# A nanobody meets a helix and its neighbouring loops

Just past the end of a short helix in this DUF2845 domain-containing protein from Alteromonadaceae sits a glycine. Having no side chain, it leaves the backbone open to close approach. The helix and a lysine on a nearby loop make up most of the surrounding site.

The target sequence: MRFFGFLLFFISISALATDTTRVRNVKCKGGWVTEGTSKLEVISYCGQPKFSDITSGANMVKNEDLLFVIKRKDYIISFSGGKVTHIGMIK

The starting nanobody (VHH): EVQLQASGGGLVQPGGSLRLSCAASGITISLYYMSWYRQAPGKQREVVATILTDGETLYQDSVEGRFTISRDMAKNTVYLQMNSLKPEDTAVYFCNAINFGASYLDYWGQGTQVTVSS

Predicted complex (target, then binder):
Amino acid sequence: MRFFGFLLFFISISALATDTTRVRNVKCKGGWVTEGTSKLEVISYCGQPKFSDITSGANMVKNEDLLFVIKRKDYIISFSGGKVTHIGMIK
Amino acid sequence: EVQLQASGGGLVQPGGSLRLSCAASGITISLYYMSWYRQAPGKQREVVATILTDGETLYQDSVEGRFTISRDMAKNTVYLQMNSLKPEDTAVYFCNAINFGASYLDYWGQGTQVTVSS
Repeated sequence: MRFFGFLLFFISISALATDTTRVRNVKCKGGWVTEGTSKLEVISYCGQPKFSDITSGANMVKNEDLLFVIKRKDYIISFSGGKVTHIGMIK
Repeated sequence: EVQLQASGGGLVQPGGSLRLSCAASGITISLYYMSWYRQAPGKQREVVATILTDGETLYQDSVEGRFTISRDMAKNTVYLQMNSLKPEDTAVYFCNAINFGASYLDYWGQGTQVTVSS
């Protein structure tokens, strides 16, 4: 079936090691994103992420990595407890 | 021409309620991220609540549980229901629309004053 080929392709993408360059900030249409920016602000400024990966931390602290496309560049923005902790530009 | 008409502000006692309305013309609000911002004297404008194109809602921590953003697509209007109002909610409130599609534009309404004092 042609649809099973697409599922294998998704699995291969998720297995890729992501090589990123850390940046201090990124400008979205609605405003600047820096470490400490809230998830509300990031979504309001930059739009909905292309992909999300939610990782649960100890003591009920939610950790998330969200993939954004900003000015045709891909960024992984990492959150802990709903606040930005890391911004990585994908090469 | 796109217009966002914010209304419903006023003077209210602590613990009171207000409902803000943002009537939109020239755009279809379901295609836009619709947000409420506020600006207190001497402070930077800050986002309070956002409703996404799919209807998901996001809130600033200080207002979550007290404020509710909603929309009526038949009236092309976004609302902010503000309950349990506190003096720190005193600000000018602004309606904002952003489209993140291929031809994205952002729009701002005029502000409506909310004052919470005894």

All the structures and binding outcomes here come from computation, and none has been measured. Each design alters the parent, meaning the best nanobody so far. Target residues are labelled as such, and all others belong to the nanobody, which is numbered sequentially rather than by an antibody scheme. Its three binding loops are CDR1, CDR2 and CDR3.

## Around the target's lysine and helix

What does leucine in place of Tyr104 do? This CDR3 tyrosine rests against target Lys29 and hydrogen-bonds to it through its own backbone.

Result: The modelled interface improves, and this design becomes the parent. Leu104 keeps the hydrogen bond but gives up the packing. The ring seems dispensable here, though the contacts do not explain the gain.

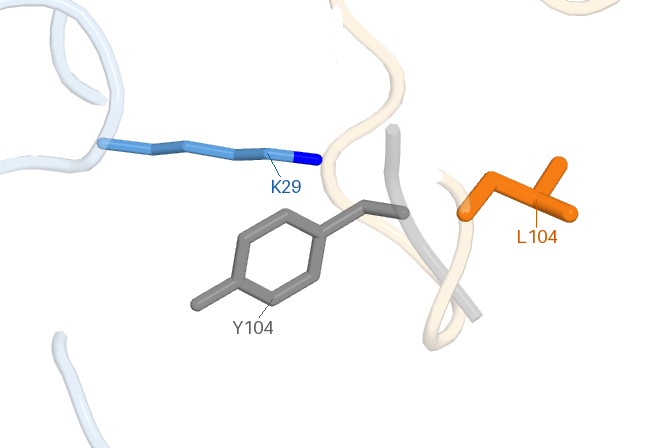
Leucine (orange) in place of Tyr104 (gray), beside target Lys29 (blue). These views use one predicted model apiece and draw its polar contacts as dashes; the text goes by what most predictions agree on, which may be fewer bonds.

How about valine in place of Ile98, another CDR3 residue lying against target Lys29?

Result: The modelled interface deteriorates sharply, leaving no reliable binding pose. Valine is one carbon smaller and may fall short of the lysine's hydrocarbon stem.

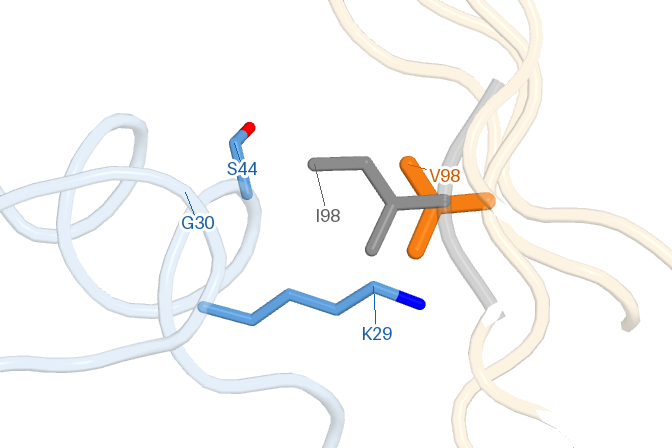
Valine in place of Ile98, with target Lys29, Gly30 and Ser44.

In CDR2, what comes of isoleucine in place of Leu58, which contacts target Ile43?

Result: The modelled interface deteriorates, and the nanobody's placement becomes uncertain. The two side chains are equal in size, so isoleucine's branching nearer the backbone may suit the helix less well.

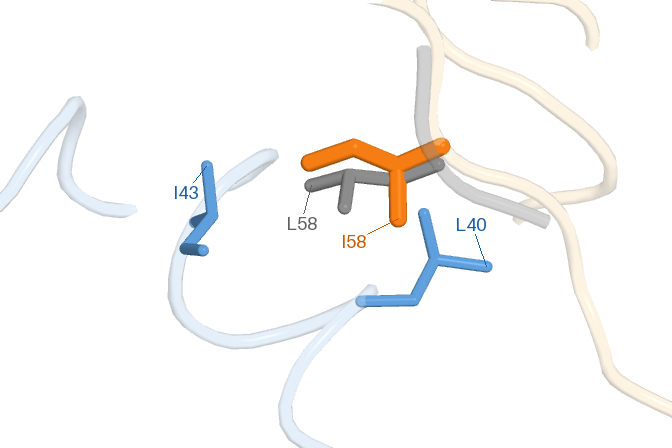
Isoleucine in place of Leu58, near target Leu40 and Ile43.

Back in CDR3, Asp106 sits against target Lys29. What happens with glutamate in place of Asp106?

Result: A large deterioration follows, with no dependable model of the complex. The negative charge is preserved, which points to the added length as the likely difficulty.

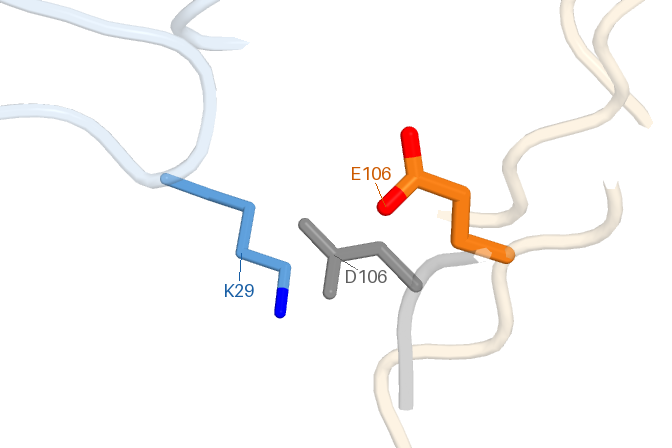
Glutamate in place of Asp106, beside target Lys29.

And glutamine in place of Asp106, at the same contact with target Lys29?

Result: Again the modelled interface deteriorates greatly, and the pose is unresolved. Both longer side chains fare poorly, charged or neutral, suggesting a geometric constraint.

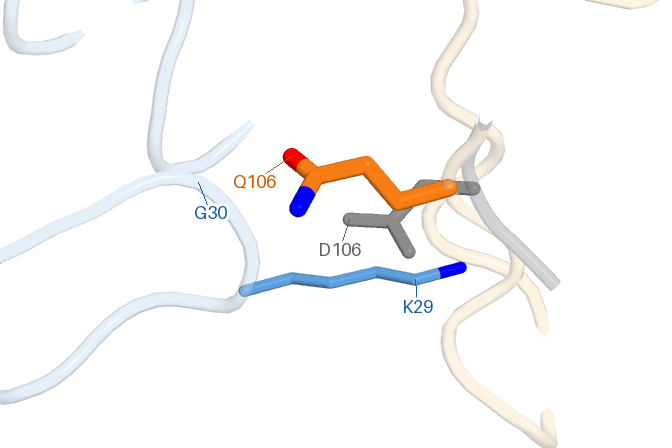
Glutamine in place of Asp106, overlaid on the parent's pose near target Lys29 and Gly30.

## The end of the helix and its surroundings

Phe100 in CDR3 covers target Tyr45, Cys46 and Gly47 and also reaches target Lys29. What does tyrosine in place of Phe100 change?

Result: The modelled interface deteriorates severely, and no convincing pose emerges. The only addition is a hydroxyl, which may be costly to accommodate on a closely packed ring.

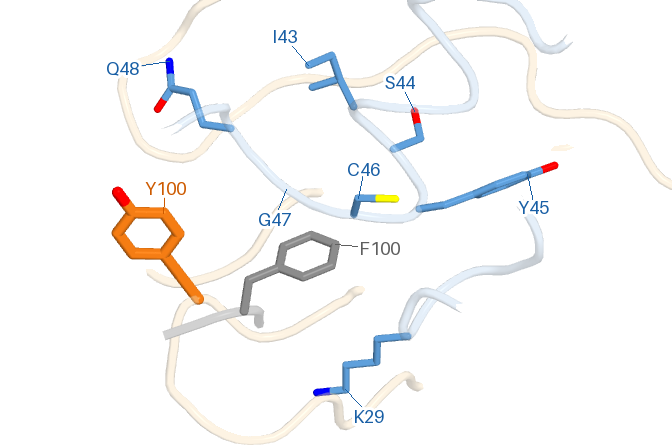
Tyrosine in place of Phe100, overlaid on the parent's pose near target Lys29, Tyr45, Cys46 and Gly47.

What if a design combines glutamate in place of Tyr33, proline in place of Phe100, glutamine in place of Leu105 and proline in place of Asp106? Tyr33, in CDR1, contacts target Ile43, Gly47 and Gln48, and Phe100 covers the helix end. Asp106 leans on target Lys29, which Leu105 only grazes.

Result: The deterioration is large, and the nanobody cannot be placed with confidence. Losing two rings and constraining CDR3 with prolines could both contribute.

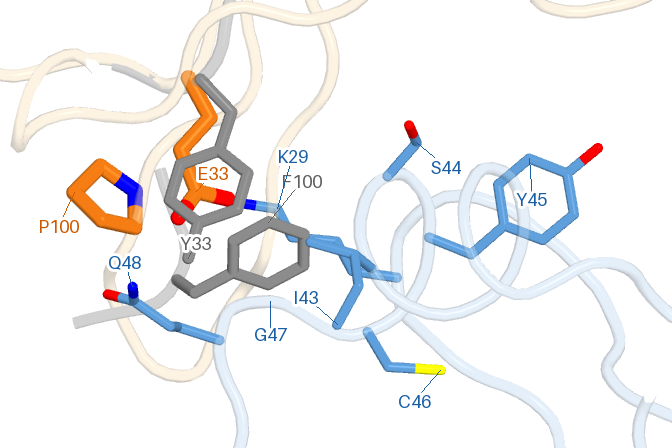
Proline in place of Phe100 and glutamate in place of Tyr33, overlaid on the parent's pose near target Lys29 and Ile43 through Gln48.

What about phenylalanine in place of Tyr33? The tyrosine lies on target Ile43 and Gly47 and hydrogen-bonds to the backbone of target Gln48.

Result: The modelled interface improves greatly, and Phe33 is carried forward. The hydrogen bond disappears, and the ring now packs against all three target residues. A hydroxyl must shed water to enter an interface, and this one's bond may not have repaid that cost.

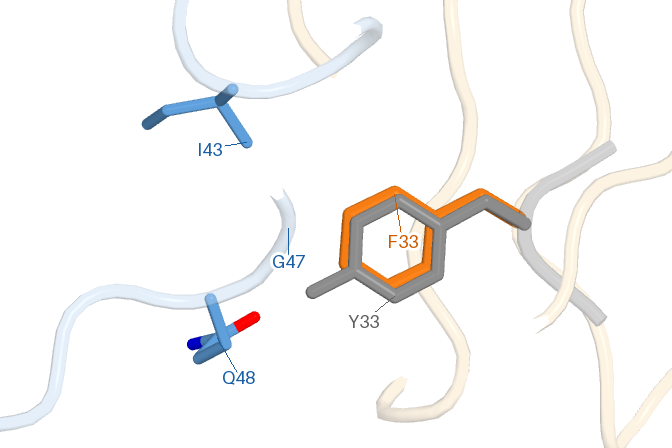
Phenylalanine in place of Tyr33, with target Ile43, Gly47 and Gln48.

How does glutamate in place of Leu105 fare, where the CDR3 leucine just brushes target Lys29?

Result: The modelled interface deteriorates. Glutamate makes equally little contact and forms no salt bridge, so it probably adds a charge without gaining a partner.

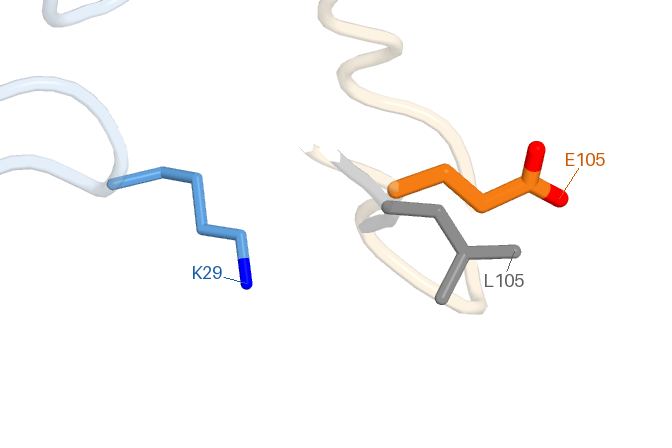
Glutamate in place of Leu105, beside target Lys29.

What follows from serine in place of Thr50, glycine in place of Leu52, isoleucine in place of Phe100 and phenylalanine in place of Leu104? In CDR2, Thr50 hydrogen-bonds to target Ser44 and Leu52 meets target Ile43. Phe100 spans the helix end, while the Leu104 backbone bonds to target Lys29.

Result: Together they make the modelled interface deteriorate badly, with no trustworthy pose. Reduced packing along the helix is a plausible cause, but no single substitution can be blamed.

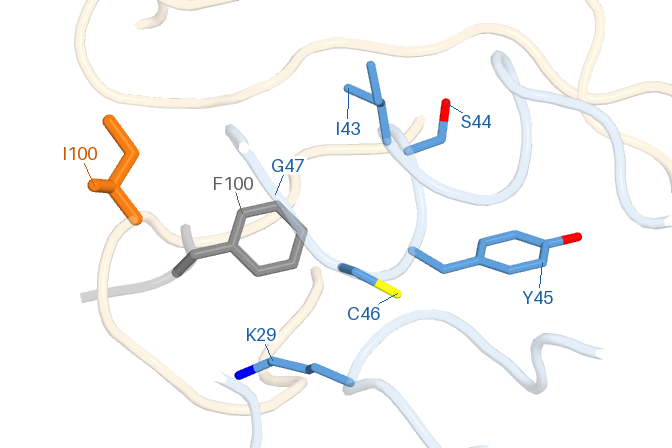
Isoleucine in place of Phe100, overlaid on the parent's pose near target Lys29 and Ile43 through Gly47.

What is the effect of isoleucine in place of Phe33, whose ring lies across target Ile43, Gly47 and Gln48?

Result: The modelled interface deteriorates steeply, and the binding geometry is left in doubt. Hydrophobicity alone appears insufficient. A flat ring probably covers the exposed glycine backbone in a way that a shorter, branched chain cannot.

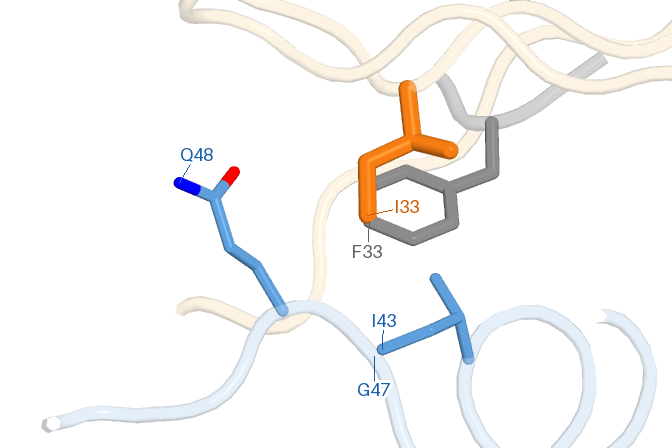
Isoleucine in place of Phe33, with target Ile43, Gly47 and Gln48.

## The CDR2 and CDR3 flanks

What does asparagine in place of Asp106 do to the contact with target Lys29?

Result: There is a large deterioration in the modelled interface. Asn106 only skims target Lys29 and Gly30, although Leu52 gains a contact with target Gln48. Since size is nearly unchanged, this parent seems to benefit from aspartate's charge near the lysine.

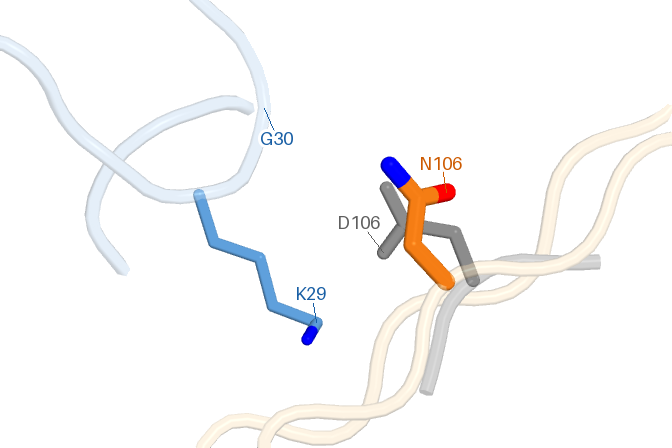
Asparagine in place of Asp106, near target Lys29 and Gly30.

How does a design fare with proline in place of Leu58, arginine in place of Tyr59, tyrosine in place of Phe100 and glycine in place of Leu105? In CDR2, Leu58 rests on target Leu40 and Ile43, and Tyr59 grazes target Leu40. Phe100 covers the helix end, and Leu105 brushes target Lys29.

Result: The modelled interface deteriorates heavily, without a credible pose. Tyr100 was already harmful alone, though the other substitutions may add to the loss.

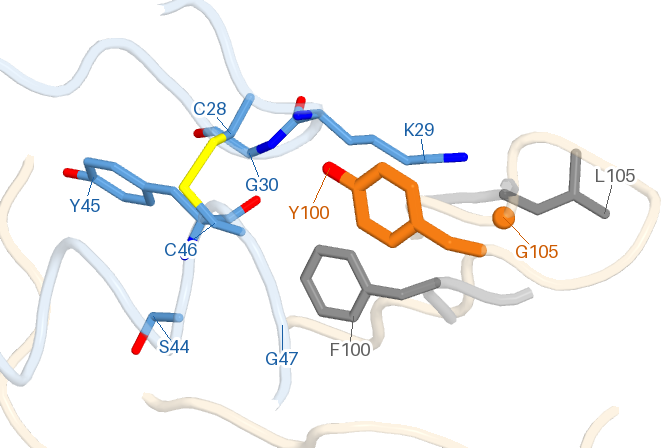
Tyrosine in place of Phe100 and glycine in place of Leu105, overlaid on the parent's pose near target Lys29 and Ser44 through Gly47.

What about leucine in place of Tyr59, valine in place of Ile98, tyrosine in place of Leu104 and asparagine in place of Asp106? Tyr59 lightly touches target Leu40. The other three engage target Lys29, Leu104 through its backbone.

Result: The modelled interface improves, and all four pass into the new parent. Leu59 remains marginal, Val98 and Asn106 make no consistent target contact, and Tyr104 packs against target Lys29 without the backbone bond. Framework Tyr37 also loses a contact with target Tyr45.

Val98 and Asn106 were each very damaging alone, so their effects evidently depend on context. The restored ring may take over at the lysine, but the contacts neither explain the gain nor isolate its source.

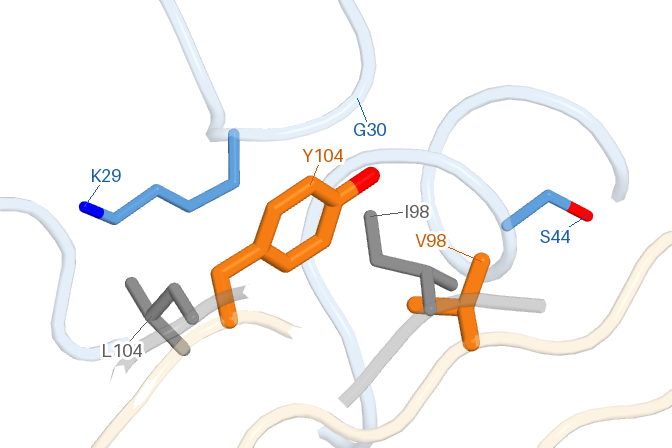
Tyrosine in place of Leu104 and valine in place of Ile98, with target Lys29, Gly30 and Ser44.

What happens with valine in place of Thr53, isoleucine in place of Leu58, valine in place of Leu59 and histidine in place of Phe100? In CDR2, Thr53 skims target Gln48, Leu58 contacts target Leu40 and Ile43, and Leu59 brushes target Leu40. Phe100 still lies over the helix end.

Result: The modelled interface deteriorates greatly, and no pose is well supported. Ile58 was unfavorable earlier, and histidine is smaller and more polar than phenylalanine, so either could contribute.

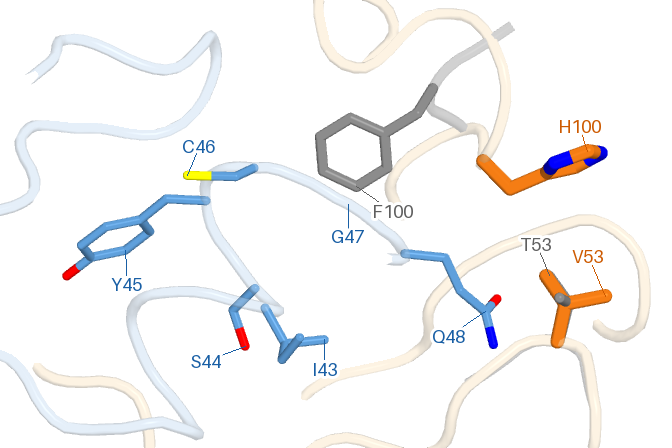
Histidine in place of Phe100 and valine in place of Thr53, overlaid on the parent's pose near target Ile43 through Gln48.

Within CDR2 alone, what comes of asparagine in place of Leu52, isoleucine in place of Thr53, alanine in place of Leu58 and tyrosine in place of Leu59? Leu52 and Leu58 share target Ile43, with Leu58 also on target Leu40. Thr53 and Leu59 make glancing contacts with target Gln48 and Leu40, respectively.

Result: A severe deterioration leaves the modelled complex ill defined. The likeliest reason is the loss of two leucines from the helix's hydrophobic face, though neither substitution is tested separately.

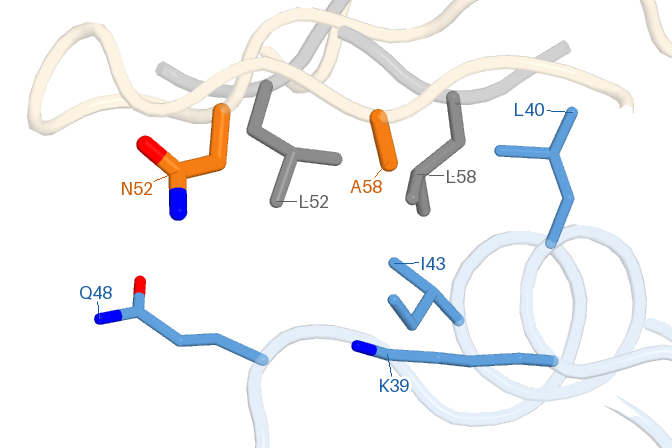
Alanine in place of Leu58 and asparagine in place of Leu52, with target Lys39, Leu40, Ile43 and Gln48.

What does tyrosine in place of Phe100 do in this parent, where the ring contacts target Tyr45, Cys46 and Gly47?

Result: The modelled interface deteriorates sharply. Yet Tyr100 keeps those contacts and adds hydrogen bonds to the backbone of target Ser44 and Tyr45. As at position 33, burying a hydroxyl may cost more than its bonds return.

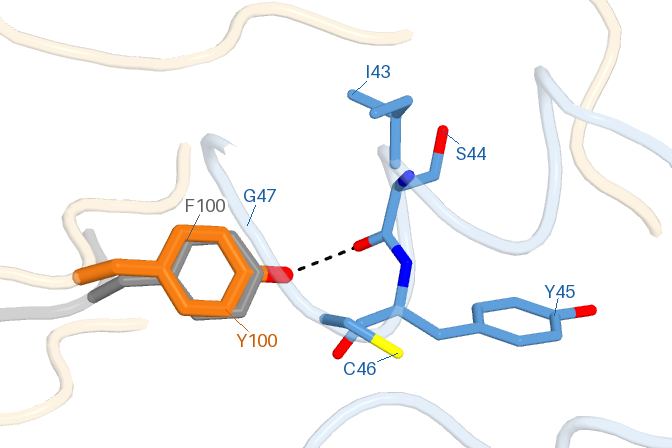
Tyrosine in place of Phe100, with target Ile43 through Gly47.

## The whole interface

The best design differs from the start by Phe33, Leu59, Val98 and Asn106, with position 104 back to tyrosine. Its modelled interface is greatly improved and confidently predicted.

Its sequence: EVQLQASGGGLVQPGGSLRLSCAASGITISLYFMSWYRQAPGKQREVVATILTDGETLLQDSVEGRFTISRDMAKNTVYLQMNSLKPEDTAVYFCNAVNFGASYLNYWGQGTQVTVSS

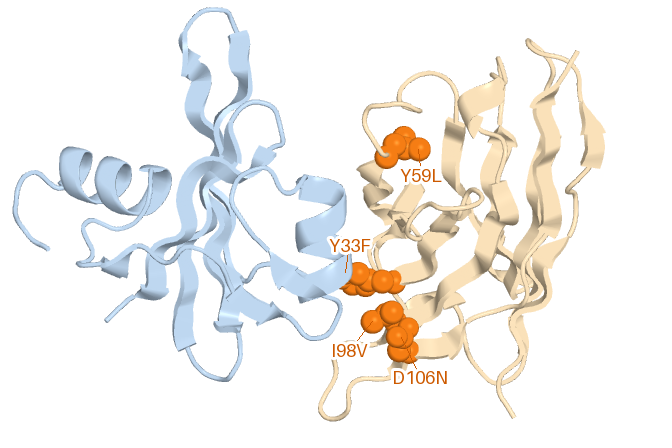
The final complex, with the target pale blue, the nanobody pale orange and side chains that differ from the start as orange spheres.

The predictions favor two plain aromatic rings around target Gly47: Phe33, which also meets target Ile43 and Gln48, and Phe100, which also meets target Tyr45 and Cys46. Along the helix, they favor keeping Leu52 and Leu58 on target Ile43, with Leu58 reaching target Leu40.

Thr50 hydrogen-bonds to target Ser44, framework Val47 lies against target Leu40 and Glu41, and framework Asp61 forms a salt bridge with target Lys83, though none of these is varied alone. At target Lys29, the preferred side chains seem interdependent: Ile98 and Asp106 matter alongside Leu104, whereas the best design relies on Tyr104 for that contact.

The predictions argue against tyrosine or a nonaromatic residue at position 33, tyrosine at 100, trimming the CDR2 leucines that meet the helix, and lengthening residue 106. At this site they favor well-fitted nonpolar surface over extra hydrogen bonds.